Side-chain replacements in an antibody Fv modelled against bacterial ribosomal protein uL24

Target, large ribosomal subunit protein uL24: MSIPRIKKGDTVAAIAGVNAGKSGKVLQVVPAKGRVLVEGVNLGKKTLRKTQDTPQGGIVEKEKPMALSNVLLYCPECKKGVRTGRAQDGERRTRKCKSCGHAFDS

Starting Fv: VH: QVQLQESGPGLVAPSQSLSITCTVSGFSLTSYNVNWVRQPPGKGLEWLGMILPSGNTLYNSALKSRLSISKDNSKSQVFLKMNSLHTDDTARYYCARITASGEHYWGQGTTVTVSS VL: DIVLTQSPASLSASVGETVTITCRASGNVFDYLAWYQQKQGKSPQLLVYYADFLADGVPSRFSGSGSGTQYSLKINSLQPDDFGSYYCQHLFLTDTFGGGTKLEIK

In silico complex, binder last:
């Protein structure tokens, strides 16, 4: 099995849509649906349902899922979102920047 | 062994241009960013800009109109040019290879004095 | 450009004391934050990178912490050799420095 392009905790940059140019940490990846939640990106207003735990409800901002195809892994050396390749580090496979070779999984 | 060495004019008159050369060894300019940083006497570090392996440049937005960074990959040289000098541009000028992965190499720096 | 505000600008302390220097960013720098020590007349020396990783050869009495827009450098049990200037630097999009903190012997 190949390693995922985008993992929880990665810093990513959005490359398309209304969020283009924004960056954030990946909160969750749903690979089967091709979706990702990115902290502080693609925010929408959500009405909290009244429950026994939240009896008052309210309106908060929460991240909406984005297409995985709309984000790239941020390379701190290239200063932008980049495409990644794979490298062998002993027995494990790691992600590297295709432009500069920066190792993301060190 | 990674090394960076700055070479500059020493003394320059106001309104003229500053040119400084950074000669690098132990690494390729096609693989690493090079940063320019200055420090006026008794003051803090000020990032001026960088040049990426691609040749693209990024600049301190406050100084961008007066700065130009270029390089010659085959000669292992990076060039800083600053126009319209003021006495406030008097500083020690450094080139540095700065990475987010904890490898930081600095030149010794070169002092440039802007005075009549 | 994301601006770093470092505090305090100067600090007097005695050998054996513990001090903390702070660095506030005007926007999220995603843990791409480094700390440097600079002695009079010398080039800066790296202490901490990625917010809390010690550079090679740095004593464990130095520690970095923080995330998002708020970062700190802590120096436990100050030694005579620790007096000098300290700078934070972020490496997100640009490589901007903080204003510095001068640490003097009391």
């Amino acid at each position: 099995m190949s390693i995922p392009r985008i993992k929880k905790g990665d810093t990513v940059a959005a490359i398309a849509g209304v969020n283009a140019g924004k960056s954030g940490k990946v909160l969750q990846v749903v690979p089967a649906k091709g979706r990702v939640l990115v902290e502080g990106v693609n925010l929408g207003k959500k009405t909290l349902r009244k429950t026994q735990d939240t009896p008052q409800g309210g309106i908060v901002e929460k991240e909406k899922p984005m297409a995985l195809s709309n984000v790239l892994l941020y390379c701190p050396e290239c200063k932008k979102g980049v495409r990644t390749g794979r490298a062998q580090d002993g027995e494990r496979r790691t992600r590297k920047c295709k432009s500069c070779g920066h190792a993301f999984d060190s | 062994q990674v090394q960076l060495q700055e070479s500059g004019p020493g003394l320059v008159a106001p309104s003229q241009s500053l040119s400084i050369t950074c000669t690098v060894s132990g690494f390729s300019l096609t693989s690493y960013n090079v940063n320019w940083v200055r420090q006026p006497p008794g003051k803090g570090l000020e990032w001026l800009g960088m040049i990426l392996p691609s040749g693209n440049t990024l600049y301190n937005s406050a100084l961008k109109s007066r700065l130009s960074i270029s390089k010659d990959n085959s000669k292992s040289q990076v060039f800083l040019k600053m126009n319209s000098l003021h006495t406030d541009d008097t500083a020690r000028y450094y080139c540095a290879r700065i990475t987010a992965s904890g490898e930081h190499y600095w030149g010794q720096g070169t002092t440039v004095t802007v005075s009549s | 450009d994301i601006v770093l505000t470092q505090s305090p600008a100067s600090l007097s302390a005695s050998v054996g004391e513990t001090v903390t220097i702070t660095c506030r960013a005007s926007g999220n720098v995603f843990d791409y934050l480094a700390w440097y020590q600079q002695k009079q007349g010398k080039s800066p020396q790296l202490l901490v990178y990625y917010a809390d990783f010690l550079a090679d050869g740095v004593p464990s009495r130095f520690s970095g912490s923080g995330s998002g827009t708020q970062y700190s450098l802590k120096i436990n049990s100050l030694q005579p050799d620790d007096f000098g200037s300290y700078y934070c630097q972020h490496l997100f999009l640009t490589d901007t420095f903080g204003g510095g903190t001068k640490l003097e012997i009391k």

Numbering is sequential along each chain; binder residues are prefixed VH or VL, and all others belong to the target. Structures and outcomes alike came from computational predictions of the interface, not from measurements.

The starting Fv lay over target residues Y74 to K79, a strand and loop, and a neighbouring strand patch formed by T11, S23, G24 and K25. VH N33, T99 and A100 gathered around E77. K79 was held by VH M50 and L58, the backbone of VL L91 and a salt bridge from VL D95. VL Y32, F92 and L93 surrounded Y74, while VL F30 covered the strand patch. Each variant was built on the baseline, the best design up to that point.

(1) VH N33->Y/A100->R/S101->M was predicted to bind much more weakly than the baseline. In CDR-H1, VH N33 had hydrogen-bonded to the E77 backbone. In CDR-H3, VH A100 had rested on P76 and bonded to E77 through its main chain, while VH S101 only grazed E77. The variant could not be placed reliably. Larger side chains may have crowded this closely fitted loop, although the three effects could not be separated.

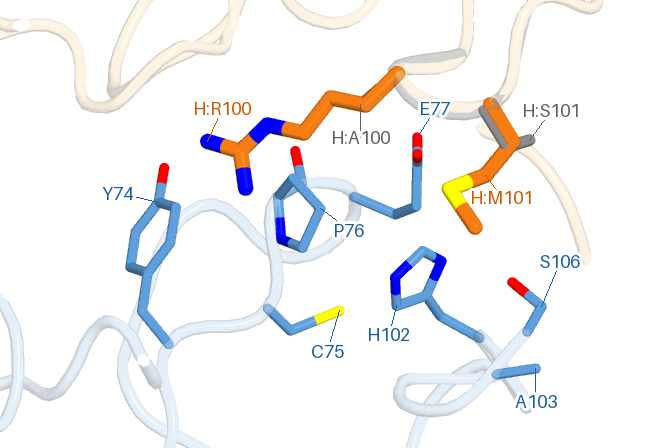
VH A100->R/S101->M overlaid on the earlier pose near P76, E77 and H102, with old side chains in gray, new ones in orange and target residues in blue. Dashes in these pictures mark polar contacts in a single prediction; the discussion ignores those that don't recur across predictions.

(2) Introduced into the baseline, VH S101->R/VL F30->Y/L91->Y severely impaired predicted binding. No dependable pose emerged. VL F30, in CDR-L1, had spread across T11, S23, G24 and K25, and VL L91, in CDR-L3, had made a backbone hydrogen bond to K79. An added hydroxyl at the first site or a bulky ring at the second could have disturbed the fit, as could the long arginine in VH.

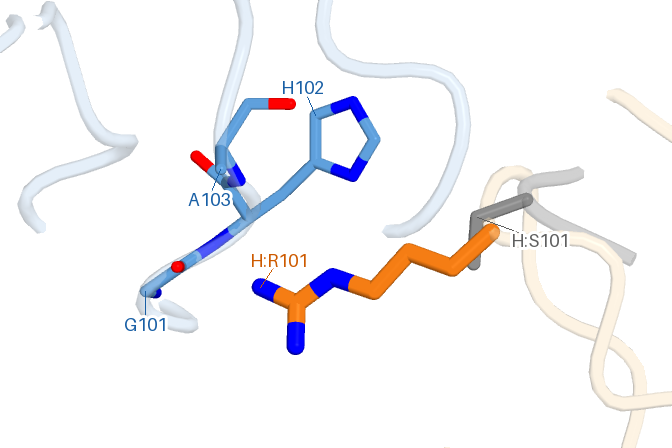
VH S101->R superimposed on the earlier pose beside G101, H102 and A103.

(3) With VH P53->H/I98->L/VL D52->S, computed binding rose above the baseline. VH P53, in CDR-H2, had made no lasting contact, whereas histidine reached C100. VH 98 skimmed E77 both before and after, and VL 52, in CDR-L2, stayed clear of the target. Packing was lost between VH L52 and C78 and between VL F92 and S23. The imidazole's reach onto a further target loop was a plausible source of the gain, but it was not tested alone. All three replacements were carried forward.

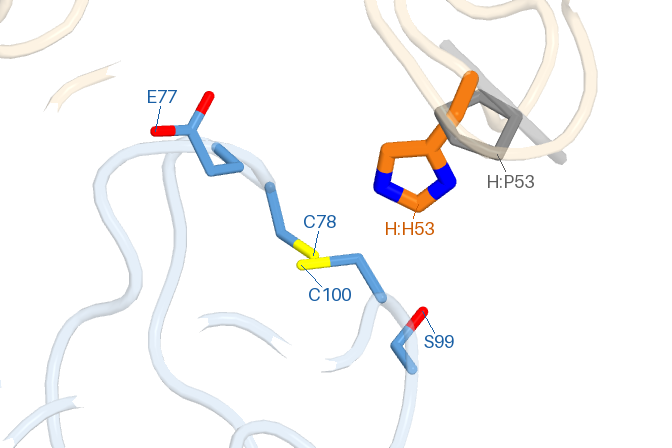
VH P53->H with E77, C78, S99 and C100.

(4) For VH S101->D/VL F92->W, predicted binding was roughly steady. The pose changed, however. VL F92 had lain against Y74, while the tryptophan settled on G44, K62 and K64, and the aspartate lost the serine's faint contact with E77. The similar outcome therefore described another arrangement and said little about tolerance at the original site. The baseline was kept.

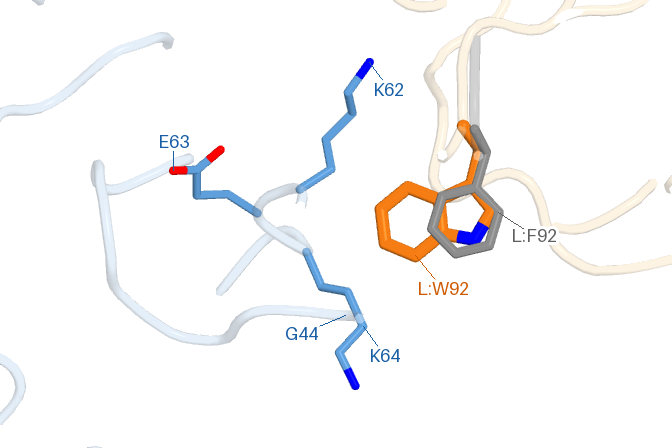
VL F92->W near G44, K62 and K64, with the old binder superimposed on the new pose.

(5) VL L91->V appeared to leave predicted affinity far lower. The model no longer found a convincing placement. Leucine had bonded to K79 through its backbone, which valine could also do, so the contacts did not explain the loss. The side chain may have helped to shape CDR-L3, a role that a shorter, β-branched residue might fill less well.

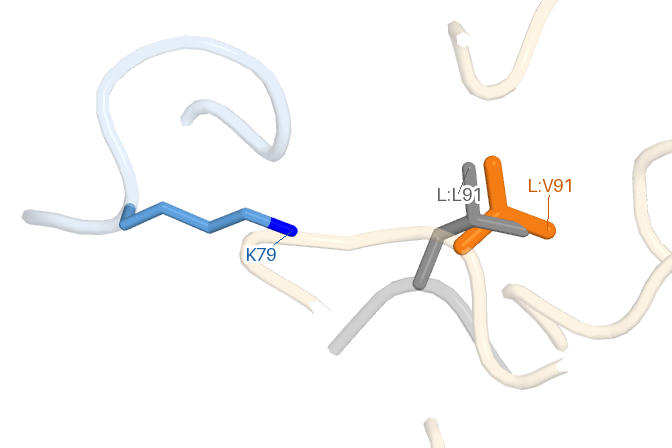
VL L91->V overlaid on the earlier pose next to K79.

(6) Against the baseline, VH L52->Y/VL L91->I was computed to be much weaker. VH L52 had only brushed E77, C78 and K79, and the K79 backbone bond from VL 91 could not be assessed because the pose was uncertain. Isoleucine, like valine, branches close to the main chain and may have posed the same problem, though the tyrosine could also have been too large.

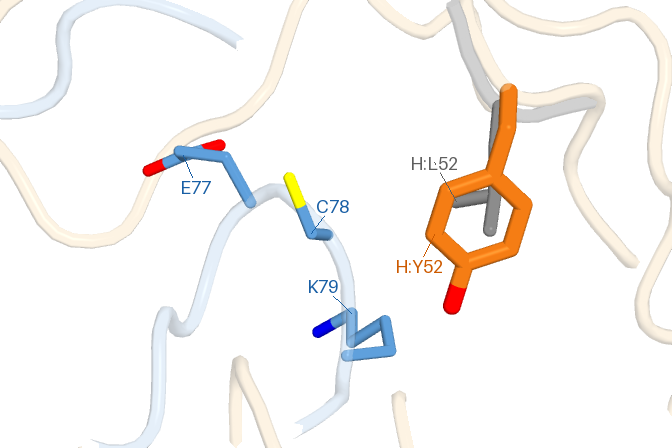
VH L52->Y laid over the earlier pose beside E77, C78 and K79.

(7) Placed in the baseline, VL D31->G boosted predicted binding. This CDR-L1 aspartate had formed a salt bridge with K25. Glycine made no persistent contact, but VL F92 regained its packing on S23. An exposed ion pair often yields little once desolvation is paid for, and removing this one may have let the light-chain loops settle more closely. The replacement was retained.

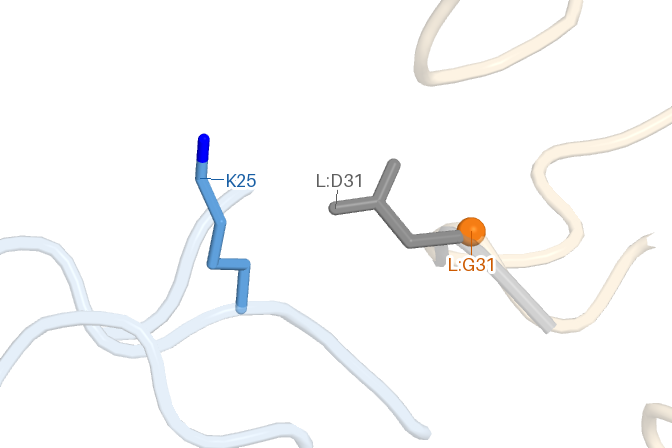
VL D31->G and the nearby K25.

(8) With VH L58->I/T99->M/VL L91->V, modelled binding fell below the baseline. VH I58 still lay against K79, VH M99 against E77, and VL V91 kept the backbone bond to K79. These unchanged contacts offered no explanation. Valine at VL 91 again accompanied a loss, but a milder one than in variant 5, and here it was compatible with a defined pose.

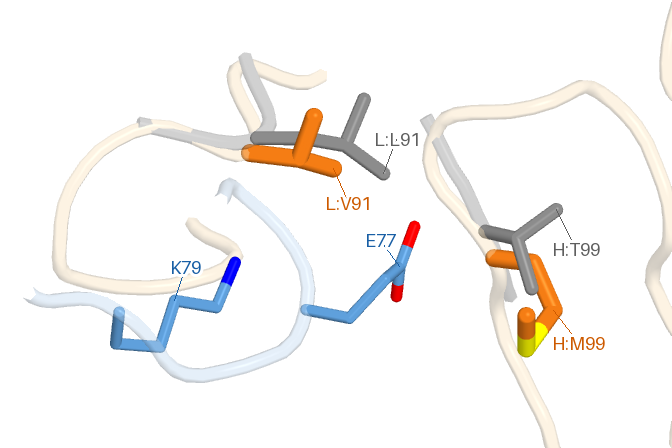
VL L91->V and VH T99->M with E77 and K79.

(9) For VH L52->Y/T99->N/VL Y32->R, predicted binding was sharply lower. The complex had no trustworthy pose. VL Y32 had presented its ring to T11, Y74 and P76, a largely nonpolar surface that arginine would probably suit poorly. VH T99 had packed against E77, and VH L52 had been marginal. Any of the three replacements could have contributed.

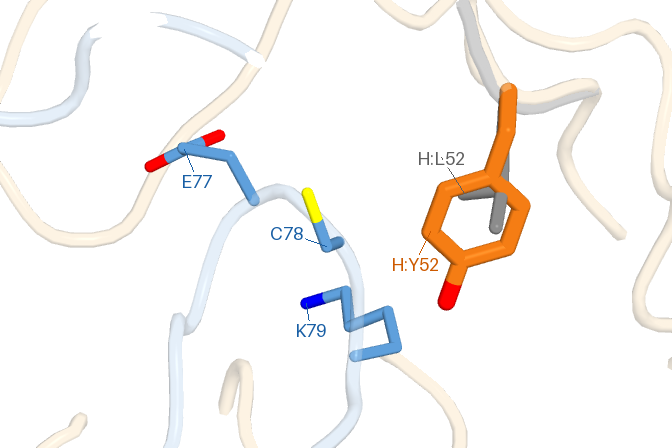
VH L52->Y superimposed on the earlier pose near E77, C78 and K79.

(10) VH L52->K/VL F92->E/L93->E seemed to leave computed affinity greatly reduced. VL F92 had covered S23 and Y74, and VL L93 had both packed on Y74 and bonded to it through the backbone. The variant's position could not be established. Two carboxylates in place of hydrophobic groups would probably be costly to bury against Y74, although the lysine at the lightly engaged VH 52 may have shared responsibility.

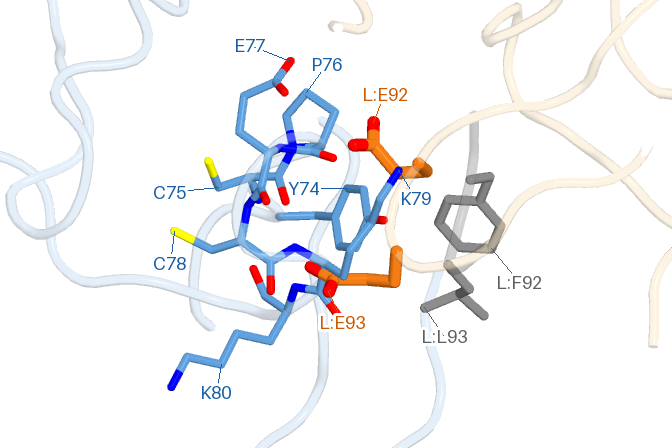
VL F92->E/L93->E overlaid on the earlier pose along Y74 to K80.

(11) Relative to the baseline, VH S101->N/VL F92->L was predicted to be weaker. Asparagine, like serine, scarcely met E77. Leucine kept the contact with Y74 but did not reach S23, and the neighbouring VL L93 ceased to pack on Y74. A smaller, non-aromatic group at VL 92 may have filled this space less completely.

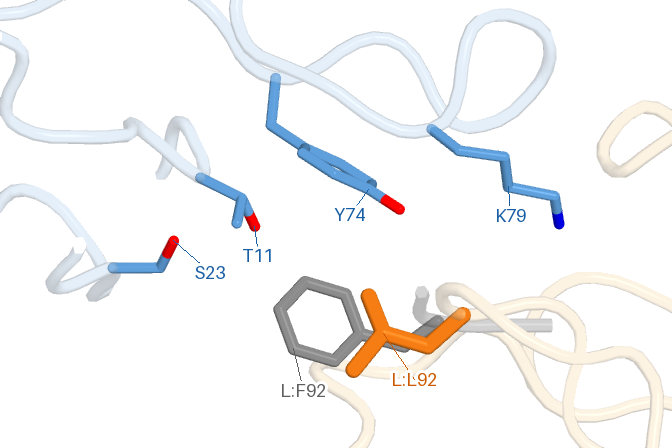
VL F92->L with T11, S23, Y74 and K79.

(12) Added to the baseline, VH L98->I/VL N28->H did not appreciably alter predicted binding. VH 98 remained at the fringe of E77, and VL 28, in CDR-L1, at the fringe of E39. Since isoleucine was the starting residue at VH 98, this suggested that the leucine had added little in variant 3. Neither replacement was adopted.

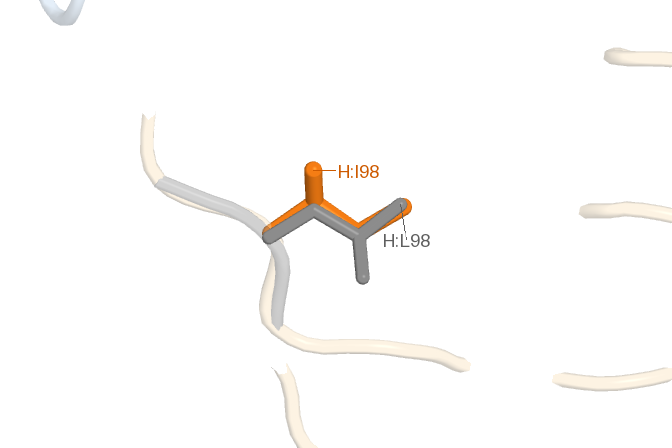
VH L98->I, with no target residue near enough to be shown.

(13) With VL F92->Q, computed binding dropped far below the baseline. The ring's packing on S23 and Y74 gave way to a backbone hydrogen bond to Y74. VL L93 also lost its packing on Y74, and VH L58 its packing on K79. This single replacement suggested that a polar contact could not stand in for the phenyl ring, which may also have steadied other parts of the interface.

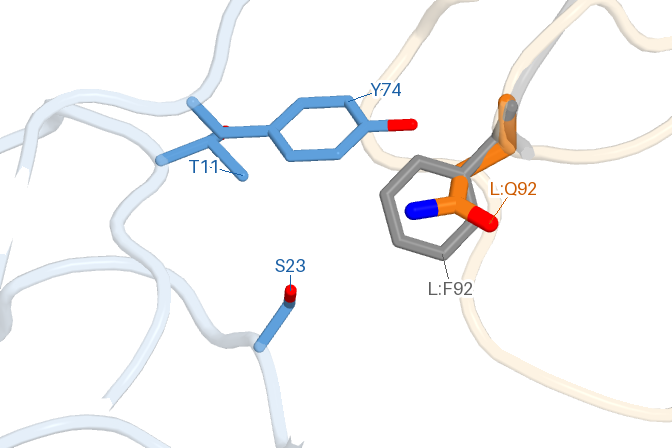
VL F92->Q with T11, S23 and Y74.

(14) For VH S101->K/VL F53->M, predicted binding was higher. Where serine had merely grazed E77, lysine lay along H102 and hydrogen-bonded to the A103 backbone and to S106. VH H53 additionally packed on S99. VL 53, in CDR-L2, had no consistent contact in either form, so the long, amine-tipped lysine was the likelier contributor, though it was not isolated. Methionine and arginine at VH 101 had appeared only alongside other interface replacements and gave no clean comparison. Both changes entered the baseline.

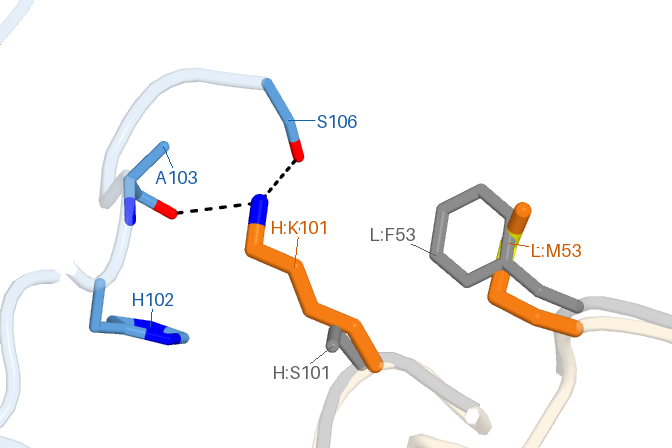
VH S101->K/VL F53->M, with target residues H102, A103 and S106.

(15) VH L58->D/VL F92->W appeared to leave predicted affinity lower. Aspartate lost the leucine's packing on K79 and formed no stable salt bridge in its place. Tryptophan extended from Y74 to T11 and S23, and VH L52 gained packing on C78 and K79, but VL F30 lost S23. The indole may only have displaced its neighbour, while K79 seemed to prefer a nonpolar partner at VH 58. The baseline was unchanged.

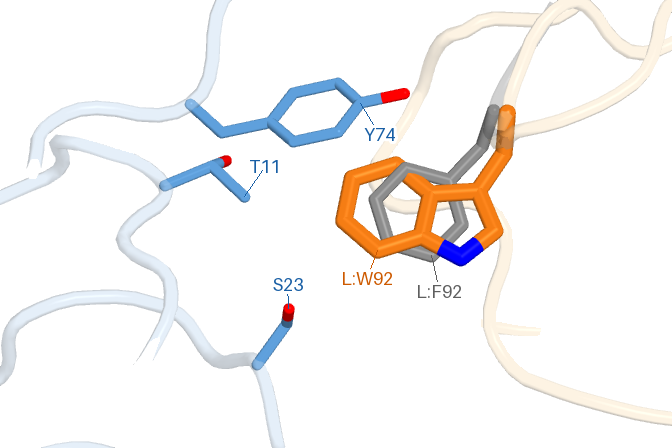
VL F92->W with T11, S23 and Y74.

The best design was variant 14, which carried VH P53->H/I98->L/S101->K and VL D31->G/D52->S/F53->M. Its interface was modelled with confidence, and it was predicted to bind far better than the starting Fv.

Final Fv: VH: QVQLQESGPGLVAPSQSLSITCTVSGFSLTSYNVNWVRQPPGKGLEWLGMILHSGNTLYNSALKSRLSISKDNSKSQVFLKMNSLHTDDTARYYCARLTAKGEHYWGQGTTVTVSS VL: DIVLTQSPASLSASVGETVTITCRASGNVFGYLAWYQQKQGKSPQLLVYYASMLADGVPSRFSGSGSGTQYSLKINSLQPDDFGSYYCQHLFLTDTFGGGTKLEIK

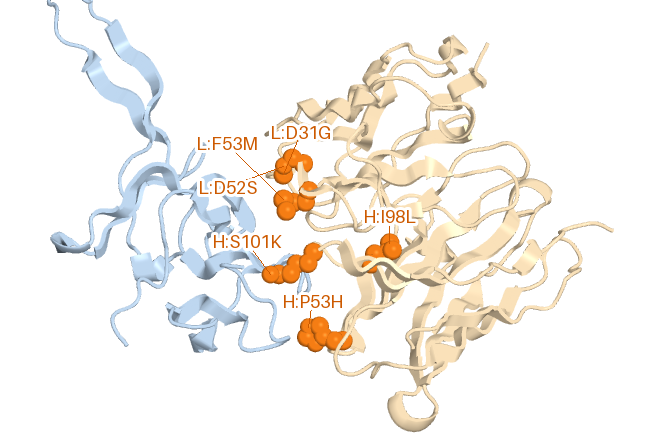
The final complex, with the target in pale blue, the binder in pale orange and side chains that differ from the start as orange spheres.

Overall, the predictions favored a close grip on Y74 to K79. Around Y74 and the adjacent strands, this meant aromatic VL F30, Y32 and F92 together with aliphatic VL L93. Around P76 and E77, it meant compact VH N33, T99 and A100, although these were never varied singly. K79 was served by nonpolar VH M50 and L58, acidic VL D95 and the backbone of VL L91. The better designs also reached the target's C-terminal loop, with histidine at VH 53 against C78, S99 and C100, and lysine at VH 101 toward H102, A103 and S106. Glycine was preferred at VL 31, despite the lost salt bridge to K25. The predictions argued most clearly against a polar residue at VL 92 and valine at VL 91 and, less directly, against new charges beside Y74, aspartate at VH 58 and added bulk around E77.